# Designing a nanobody against Collinsella HPr

A histidine, the residue that carries a phosphoryl group in HPr proteins, marks one edge of this binding site. The target is phosphocarrier protein HPr from Collinsella, and the binder is a nanobody of 117 residues. Nothing here is tested in the laboratory: all structures and effects on binding come from computation.

Target sequence: MYSKTTTIVNASGLHARPAAVFAKQAGAYESKVTIRNITKASSALDATSMLSIMMLAAKQGDEVEIAAEGADEEKAVDELVQLLEDGCGE

Starting nanobody: EVQLVESGGGLVQTGGSLRLSCTASGSISRFNPMGWYRQVPGTQYELVAGIIGSTPVKYEDSVKGRFTISRDNAKNTLYLQMNSLKPEDTGMYYCAGRLKVTKGDSWGQGTQVTVSS

The two are predicted to dock like this:
Amino acid sequence: MYSKTTTIVNASGLHARPAAVFAKQAGAYESKVTIRNITKASSALDATSMLSIMMLAAKQGDEVEIAAEGADEEKAVDELVQLLEDGCGE
Amino acid sequence: EVQLVESGGGLVQTGGSLRLSCTASGSISRFNPMGWYRQVPGTQYELVAGIIGSTPVKYEDSVKGRFTISRDNAKNTLYLQMNSLKPEDTGMYYCAGRLKVTKGDSWGQGTQVTVSS
Repeated sequence: MYSKTTTIVNASGLHARPAAVFAKQAGAYESKVTIRNITKASSALDATSMLSIMMLAAKQGDEVEIAAEGADEEKAVDELVQLLEDGCGE
Repeated sequence: EVQLVESGGGLVQTGGSLRLSCTASGSISRFNPMGWYRQVPGTQYELVAGIIGSTPVKYEDSVKGRFTISRDNAKNTLYLQMNSLKPEDTGMYYCAGRLKVTKGDSWGQGTQVTVSS
């Protein structure tokens, strides 16, 4: 198990477009990847699910945790945190 | 192939109520989490309410206190009770869920809710 936290930078939060980008990349790893909204005290949800990511209701400035368990867990978490910090292409 | 189907939308005056229902072609218990999402004209999809198991976990800030999500596996139905409706609640409302066994999100076709002044 490996995890890191980061802050949501998107002005409109993890809305449909950034949620889809994140979910697609999260699905590319061997590890099981979850995401939760620390600021809003959510449970951890499947990071490969666009609808689950939107359920986090993560707004700009919210802190989120990315966790992964598997052979590529460190790569998965580090790259997904970077993707969030880059604004998921926005 | 499991399909979600919404119903209960319609035209209602400001201050009115609607109850949306979502049923599955199979068993709704195959989904976790589930939620109601909407697209208000000119916007992207937004979460309205989410539920994990039978426990509501999130409401969009503008609907909190007015909307209630609930799940009744015995009736094979996910509900959204919408009270004190406002014109800004006008939009297409979608039921969605994550299949527990397979990867995949399932979305319904949507039901229109229109709130008049």

Residues are numbered sequentially along each chain, without an antibody numbering scheme. In the starting model, the nanobody's Pro33, Tyr37, Leu47 and Val57 cover a hydrophobic helical patch formed by the target's Leu51, Met54 and Met55. Its Gln44 reaches target His15, while CDR2 and CDR3 meet the loops flanking the helix. Every replacement is in the nanobody, and each trial starts from, and is compared with, the best design so far.

1. What does Pro56→Asn do in CDR2? It is predicted to stabilize the complex and is carried forward. The proline has no lasting contact with the target, whereas the asparagine brushes the target's Ser42 and Ser43, and the nanobody's Ile52 gains contact with target Met55. Such light contact explains little, though removing a rigid proline may let the loop settle better.

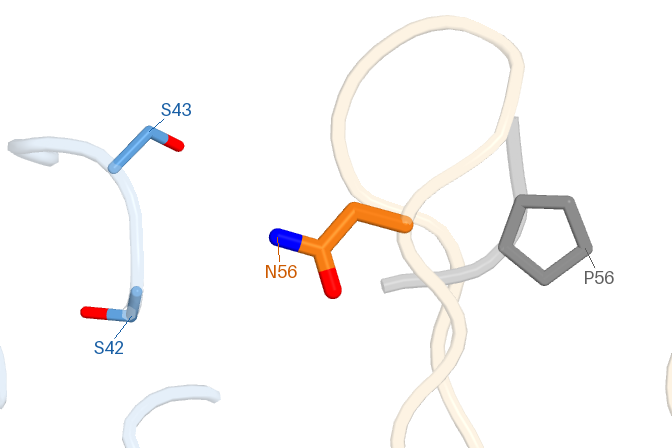
Pro56→Asn is shown beside target Ser42 and Ser43, with the old side chain gray, the new one orange and target residues blue. In every panel, a dashed line is a polar contact in that particular model; the text follows the consensus of the predictions, so the two can differ.

2. How does Pro33→Asp fare in CDR1? The prediction is a strongly destabilized complex. The proline rests against the target's Leu45, Ser52 and Met55, and with aspartate the nanobody cannot be placed reliably. A charge is probably costly on this largely nonpolar surface, and the ring's close fit is lost too.

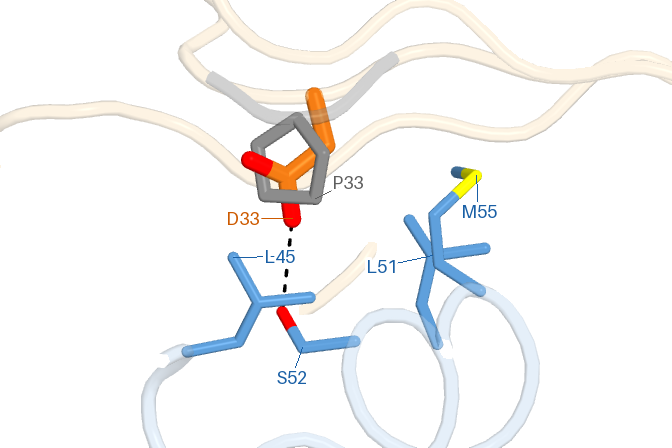
Pro33→Asp is shown with target Leu45, Leu51, Ser52 and Met55.

3. What follows from Ala96→Ser/Gly97→Leu/Asp105→Val in CDR3? Together they are predicted to destabilize the complex severely, and no dependable binding arrangement emerges. Ala96 and Gly97 only graze target Leu51, but Asp105 hydrogen-bonds to target Ser49 and the backbone of Met50. Valine's side chain cannot do this, a plausible cause that this trial does not isolate.

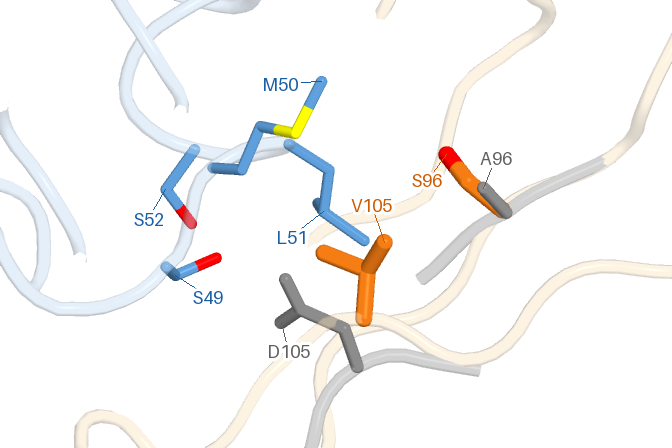
Asp105→Val and Ala96→Ser are overlaid on the earlier pose, near target Ser49, Met50, Leu51 and Ser52.

4. What happens with Ile51→Tyr in CDR2 and Arg98→Tyr/Lys100→Arg in CDR3? This combination is predicted to stabilize the complex and becomes the best design so far. Tyr98 trades arginine's salt bridge with target Asp46 for a hydrogen bond, losing the bond to Thr48 but still lying against Asp46 and Ser49. Position 51 skims target Met55 as before. Arg100 comes near the like charge of target Lys32 as the nanobody's Lys103 leaves it, and framework Glu60 gains a salt bridge with target Lys59. No single replacement can take the credit.

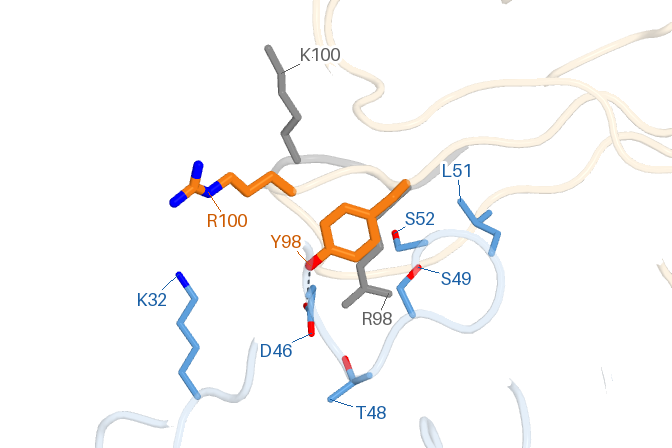
Arg98→Tyr and Lys100→Arg are shown with target Lys32, Asp46, Thr48, Ser49, Leu51 and Ser52.

5. Where does Asn56→Trp/Asp105→Val lead? A large destabilization is predicted, with the nanobody's position left uncertain. Asn56 has only a glancing contact with target Ala41, while Asp105 bonds to target Ser49 and the backbone of Met50 and Leu51. The valine, shared with trial 3, is the likelier cause, although the bulky tryptophan may contribute.

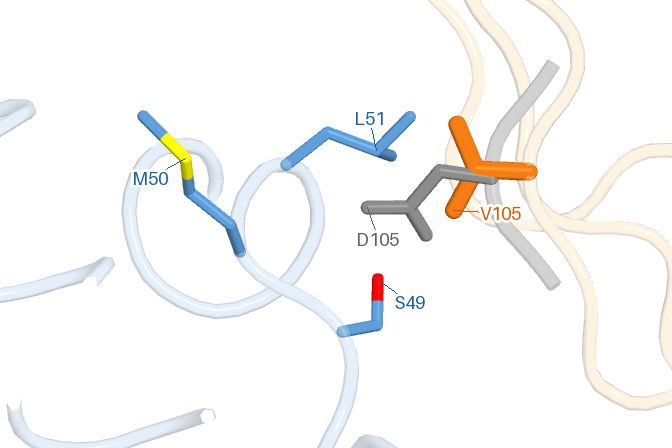
Asp105→Val is overlaid on the earlier pose, beside target Ser49, Met50 and Leu51.

6. What is the effect of Gly50→His in CDR2? It is predicted to destabilize the complex greatly. The glycine just reaches target Met55, and the histidine variant has no trustworthy docked structure. Glycine's value may lie in the room it leaves for the methionine, which a ring would take up.

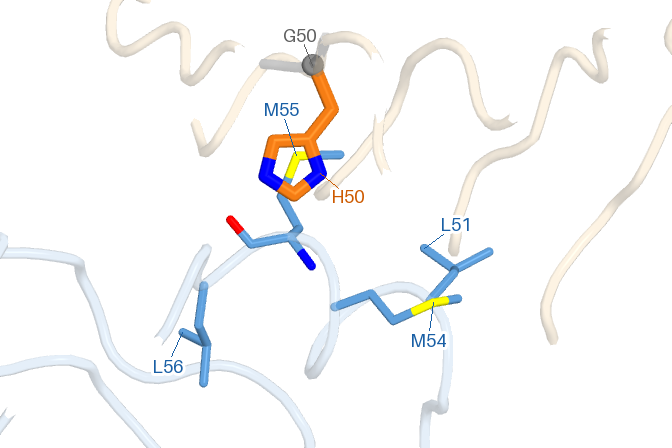
Gly50→His is overlaid on the earlier pose, near target Leu51, Met54, Met55 and Leu56.

7. How does the complex respond to Pro33→Met/Met34→Leu in CDR1 with Tyr98→Asn in CDR3? It is predicted to become much less stable. Met33 keeps proline's contacts with target Ser52 and Met55 but exchanges Leu45 for Leu51, and Leu34 loses a faint contact with Met55. The shorter Asn98 hydrogen-bonds to target Ser49 and Ser52 instead of Asp46. Losing hold of the target's Leu45 and Asp46 may outweigh the new bonds, but the replacements' effects cannot be separated.

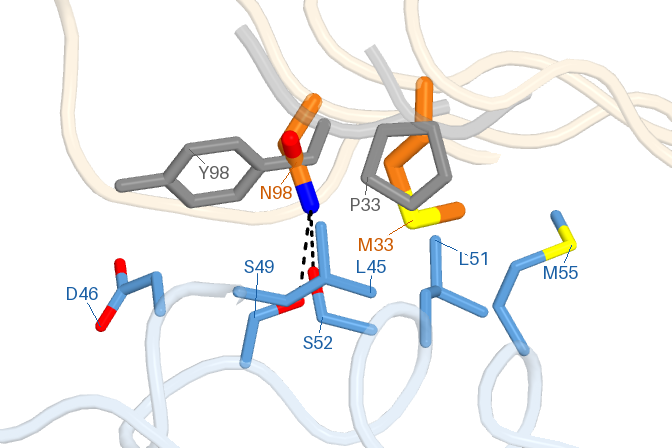
Pro33→Met and Tyr98→Asn are shown with target Leu45, Asp46, Ser49, Leu51, Ser52 and Met55.

8. What about Pro33→Phe alone? This too is predicted to destabilize the complex sharply. Proline's fit against target Leu45, Ser52 and Met55 gives way to an unresolved binding position. Since aspartate and phenylalanine both fare poorly here, proline's compact shape or backbone constraint probably matters more than hydrophobicity alone.

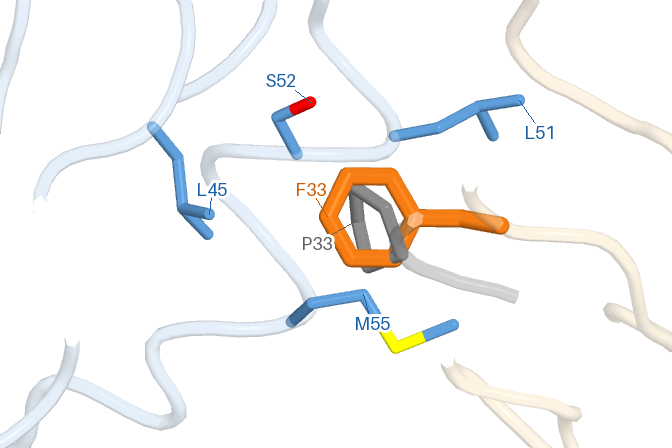
Pro33→Phe is shown with target Leu45, Leu51, Ser52 and Met55.

9. What comes of Lys58→Ala in CDR2 with Ser106→Lys in CDR3? Predicted stability is essentially unchanged, and the pair is not kept. Ala58 gives up lysine's hydrogen bond to the backbone of target Lys40 and lightly touches Met55, while position 106 stays at the fringe of target Leu51. The nanobody's Gln44 gains contacts with target His15 and Ala16. The lost bond seems either dispensable or offset elsewhere.

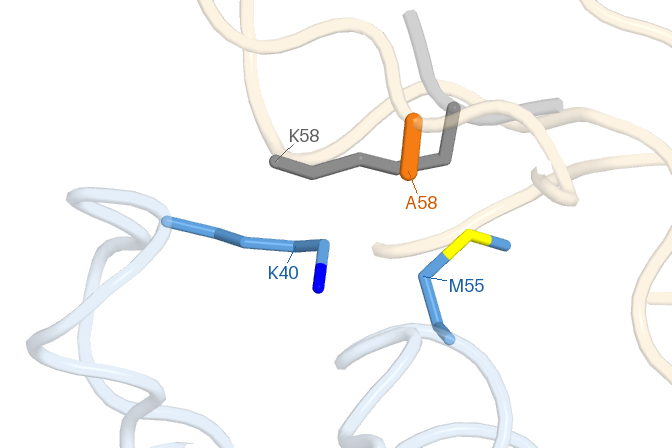
Lys58→Ala is shown with target Lys40 and Met55.

10. What does Asp105→Arg do by itself? Heavy destabilization is predicted, and the variant finds no convincing placement. The aspartate bonds to target Ser49 and the backbone of Met50 and Leu51, where a helix begins. Exposed backbone NH groups at a helix start suit a short, negatively charged acceptor, so a long, positive donor is probably a poor match.

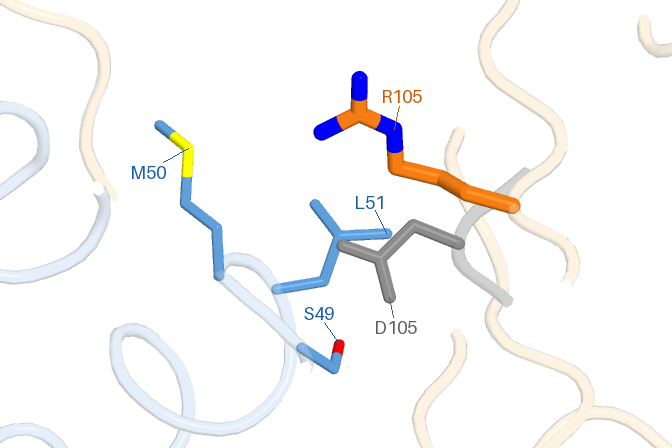
Asp105→Arg is shown with target Ser49, Met50 and Leu51.

11. How does Ala96→Ile/Gly97→Ser/Asp105→Ile turn out? The set is predicted to destabilize the complex markedly, leaving the binding geometry in doubt. Larger side chains replace two small residues at the edge of target Leu51, and isoleucine cannot reproduce aspartate's bonds to the helix start. Either crowding or the missing bonds could be responsible.

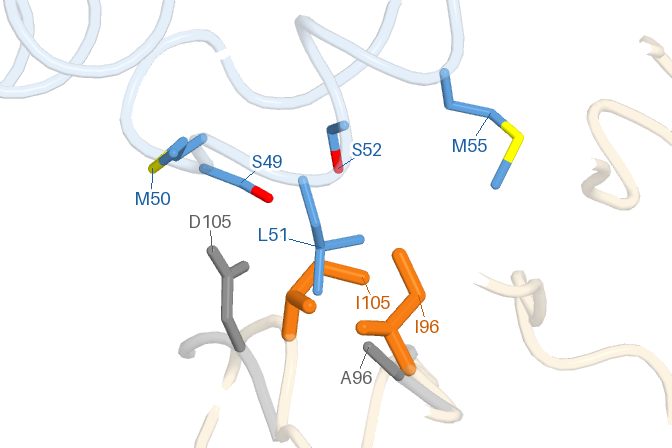
Asp105→Ile and Ala96→Ile are overlaid on the earlier pose, near target Ser49, Met50, Leu51, Ser52 and Met55.

12. What is the result of Tyr51→Arg in CDR2? The complex is predicted to be about as stable as before, and tyrosine stays. Both residues only skim target Met55, suggesting that this side chain does little at the interface. The salt bridge from Glu60 to target Lys59 disappears, but so does the like-charge approach of Arg100 to target Lys32, and these effects may cancel.

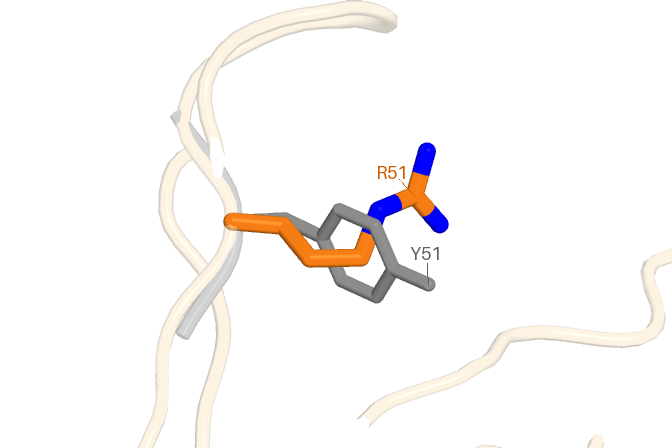
Tyr51→Arg is shown with no target residue close enough to be drawn.

13. What happens with Gly35→Phe in CDR1 and Ile52→Leu/Asn56→Glu in CDR2? Predicted stability falls steeply, and the partners cannot be positioned with confidence. Beforehand, Gly35 just meets target Met55, Ile52 lies against Leu45 and Met55, and Asn56 brushes Ala41. A phenyl ring replacing glycine could crowd the methionine, though the other replacements may share the blame.

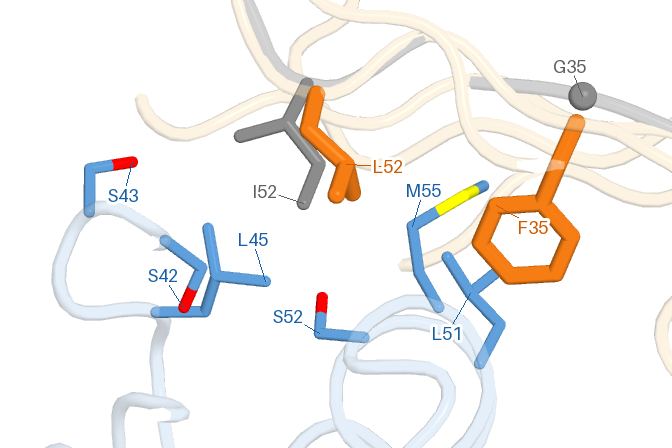
Ile52→Leu and Gly35→Phe are overlaid on the earlier pose, near target Ser42, Ser43, Leu45, Leu51, Ser52 and Met55.

14. What does Asp105→Thr bring? It is predicted to destabilize the complex substantially. Threonine still leans on target Leu51, but the hydrogen bonds to Ser49 and the helix backbone vanish. Other contacts shift too, with Pro33 leaving target Leu45. Being small and polar is apparently not enough, which points to the carboxylate itself.

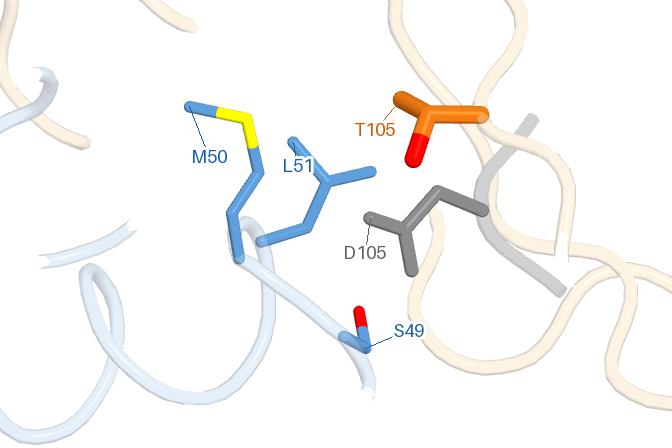
Asp105→Thr is shown with target Ser49, Met50 and Leu51.

15. How does Ile52→Asp/Lys58→Arg fare in CDR2? The pair is predicted to stabilize the complex and is carried forward. Asp52 gives up isoleucine's contacts with target Leu45 and Met55 and hydrogen-bonds to the side chain and backbone of Ser43. Arg58 bonds to the backbone of target Met55 rather than Lys40, and lies along Ser42 and Ala57. In the framework, Gln44 gains a hydrogen bond to target Glu90, and Tyr45 a backbone bond to Ala16. Better polar pairing around the hydrophobic patch may explain the gain, though neither replacement is tried alone.

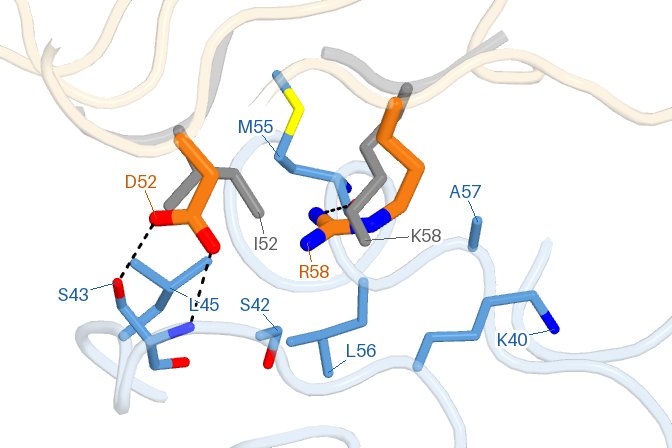
Ile52→Asp and Lys58→Arg are shown with target Lys40, Ser42, Ser43, Leu45, Met55, Leu56 and Ala57.

16. What follows from Gly50→Thr? The model predicts a far less stable complex. Threonine makes fuller contact with target Met55 than glycine does, but the nanobody's Tyr37 loses its hydrogen bond to the backbone of target Leu51, and Gln44 loses contacts with His15 and Arg17. As with histidine, added bulk here probably keeps the nanobody from seating properly.

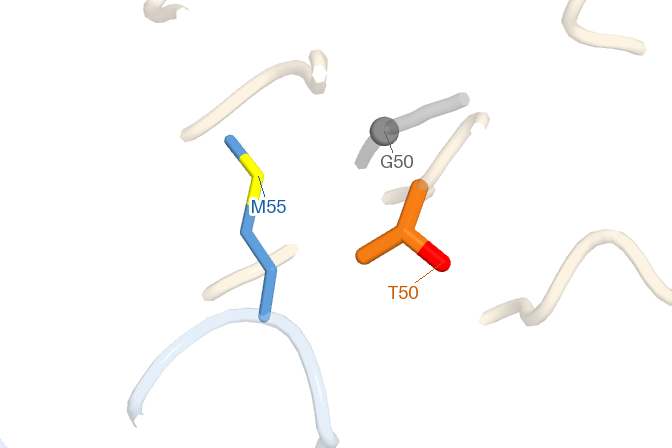
Gly50→Thr is shown beside target Met55.

17. What is the effect of Gly35→Lys/Gly50→Asp/Asp52→Glu? These are predicted to destabilize the complex profoundly, and no reliable arrangement is found. Both glycines beside target Met55 acquire charged side chains, while the longer glutamate may disturb aspartate's bonds to target Ser43. Crowding at position 50 would fit the earlier trials, but the cause is not isolated.

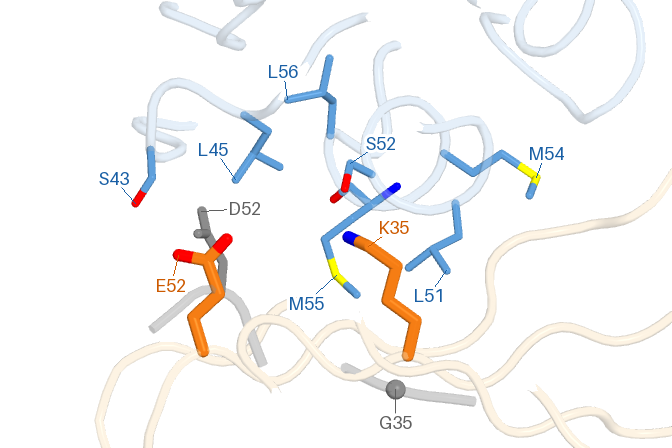
Asp52→Glu and Gly35→Lys are overlaid on the earlier pose, near target Ser43, Leu45, Leu51, Ser52, Met54, Met55 and Leu56.

The best design overall comes from trial 15 and carries Ile51→Tyr/Ile52→Asp/Pro56→Asn/Lys58→Arg/Arg98→Tyr/Lys100→Arg. Its complex is predicted to be far more stable than the starting one, and its interface is modelled with confidence.

Final nanobody: EVQLVESGGGLVQTGGSLRLSCTASGSISRFNPMGWYRQVPGTQYELVAGYDGSTNVRYEDSVKGRFTISRDNAKNTLYLQMNSLKPEDTGMYYCAGYLRVTKGDSWGQGTQVTVSS

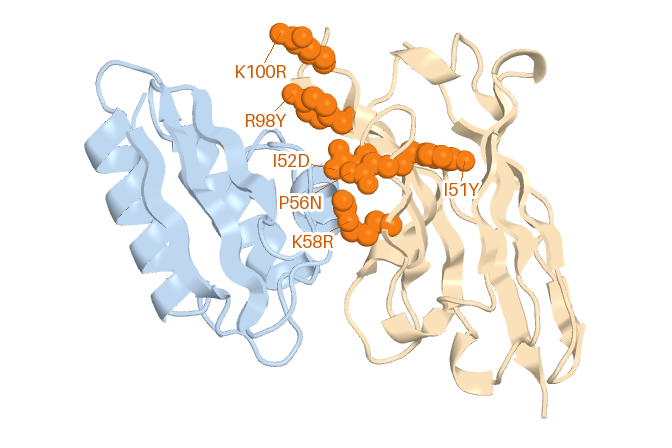
The whole final complex is shown with the target pale blue, the nanobody pale orange and the side chains that differ from the start as orange spheres.

For this target, the predictions favor a close hydrophobic fit over Leu51, Met54 and Met55, supplied by the nanobody's Pro33, Tyr37, Leu47 and Trp107, of which only proline is varied here. They favor aspartate at nanobody position 105, bonding to target Ser49 and the start of the helix, and glycine at 50, apparently to leave room for target Met55. Keeping nanobody positions 35, 96 and 97 small also seems prudent, though they change only in combinations.

Around the rim, the predictions favor polar partners: Asp52 for target Ser43, Arg58 for the target's Met55 backbone and Tyr98 for target Asp46, each supported only as part of a group. Asparagine is preferred to proline at nanobody position 56, position 51 appears tolerant, and framework Gln44 and Tyr45 hold the edge near target His15. The changes they most clearly disfavor are replacing Pro33, adding bulk at position 50 and removing the carboxylate at 105.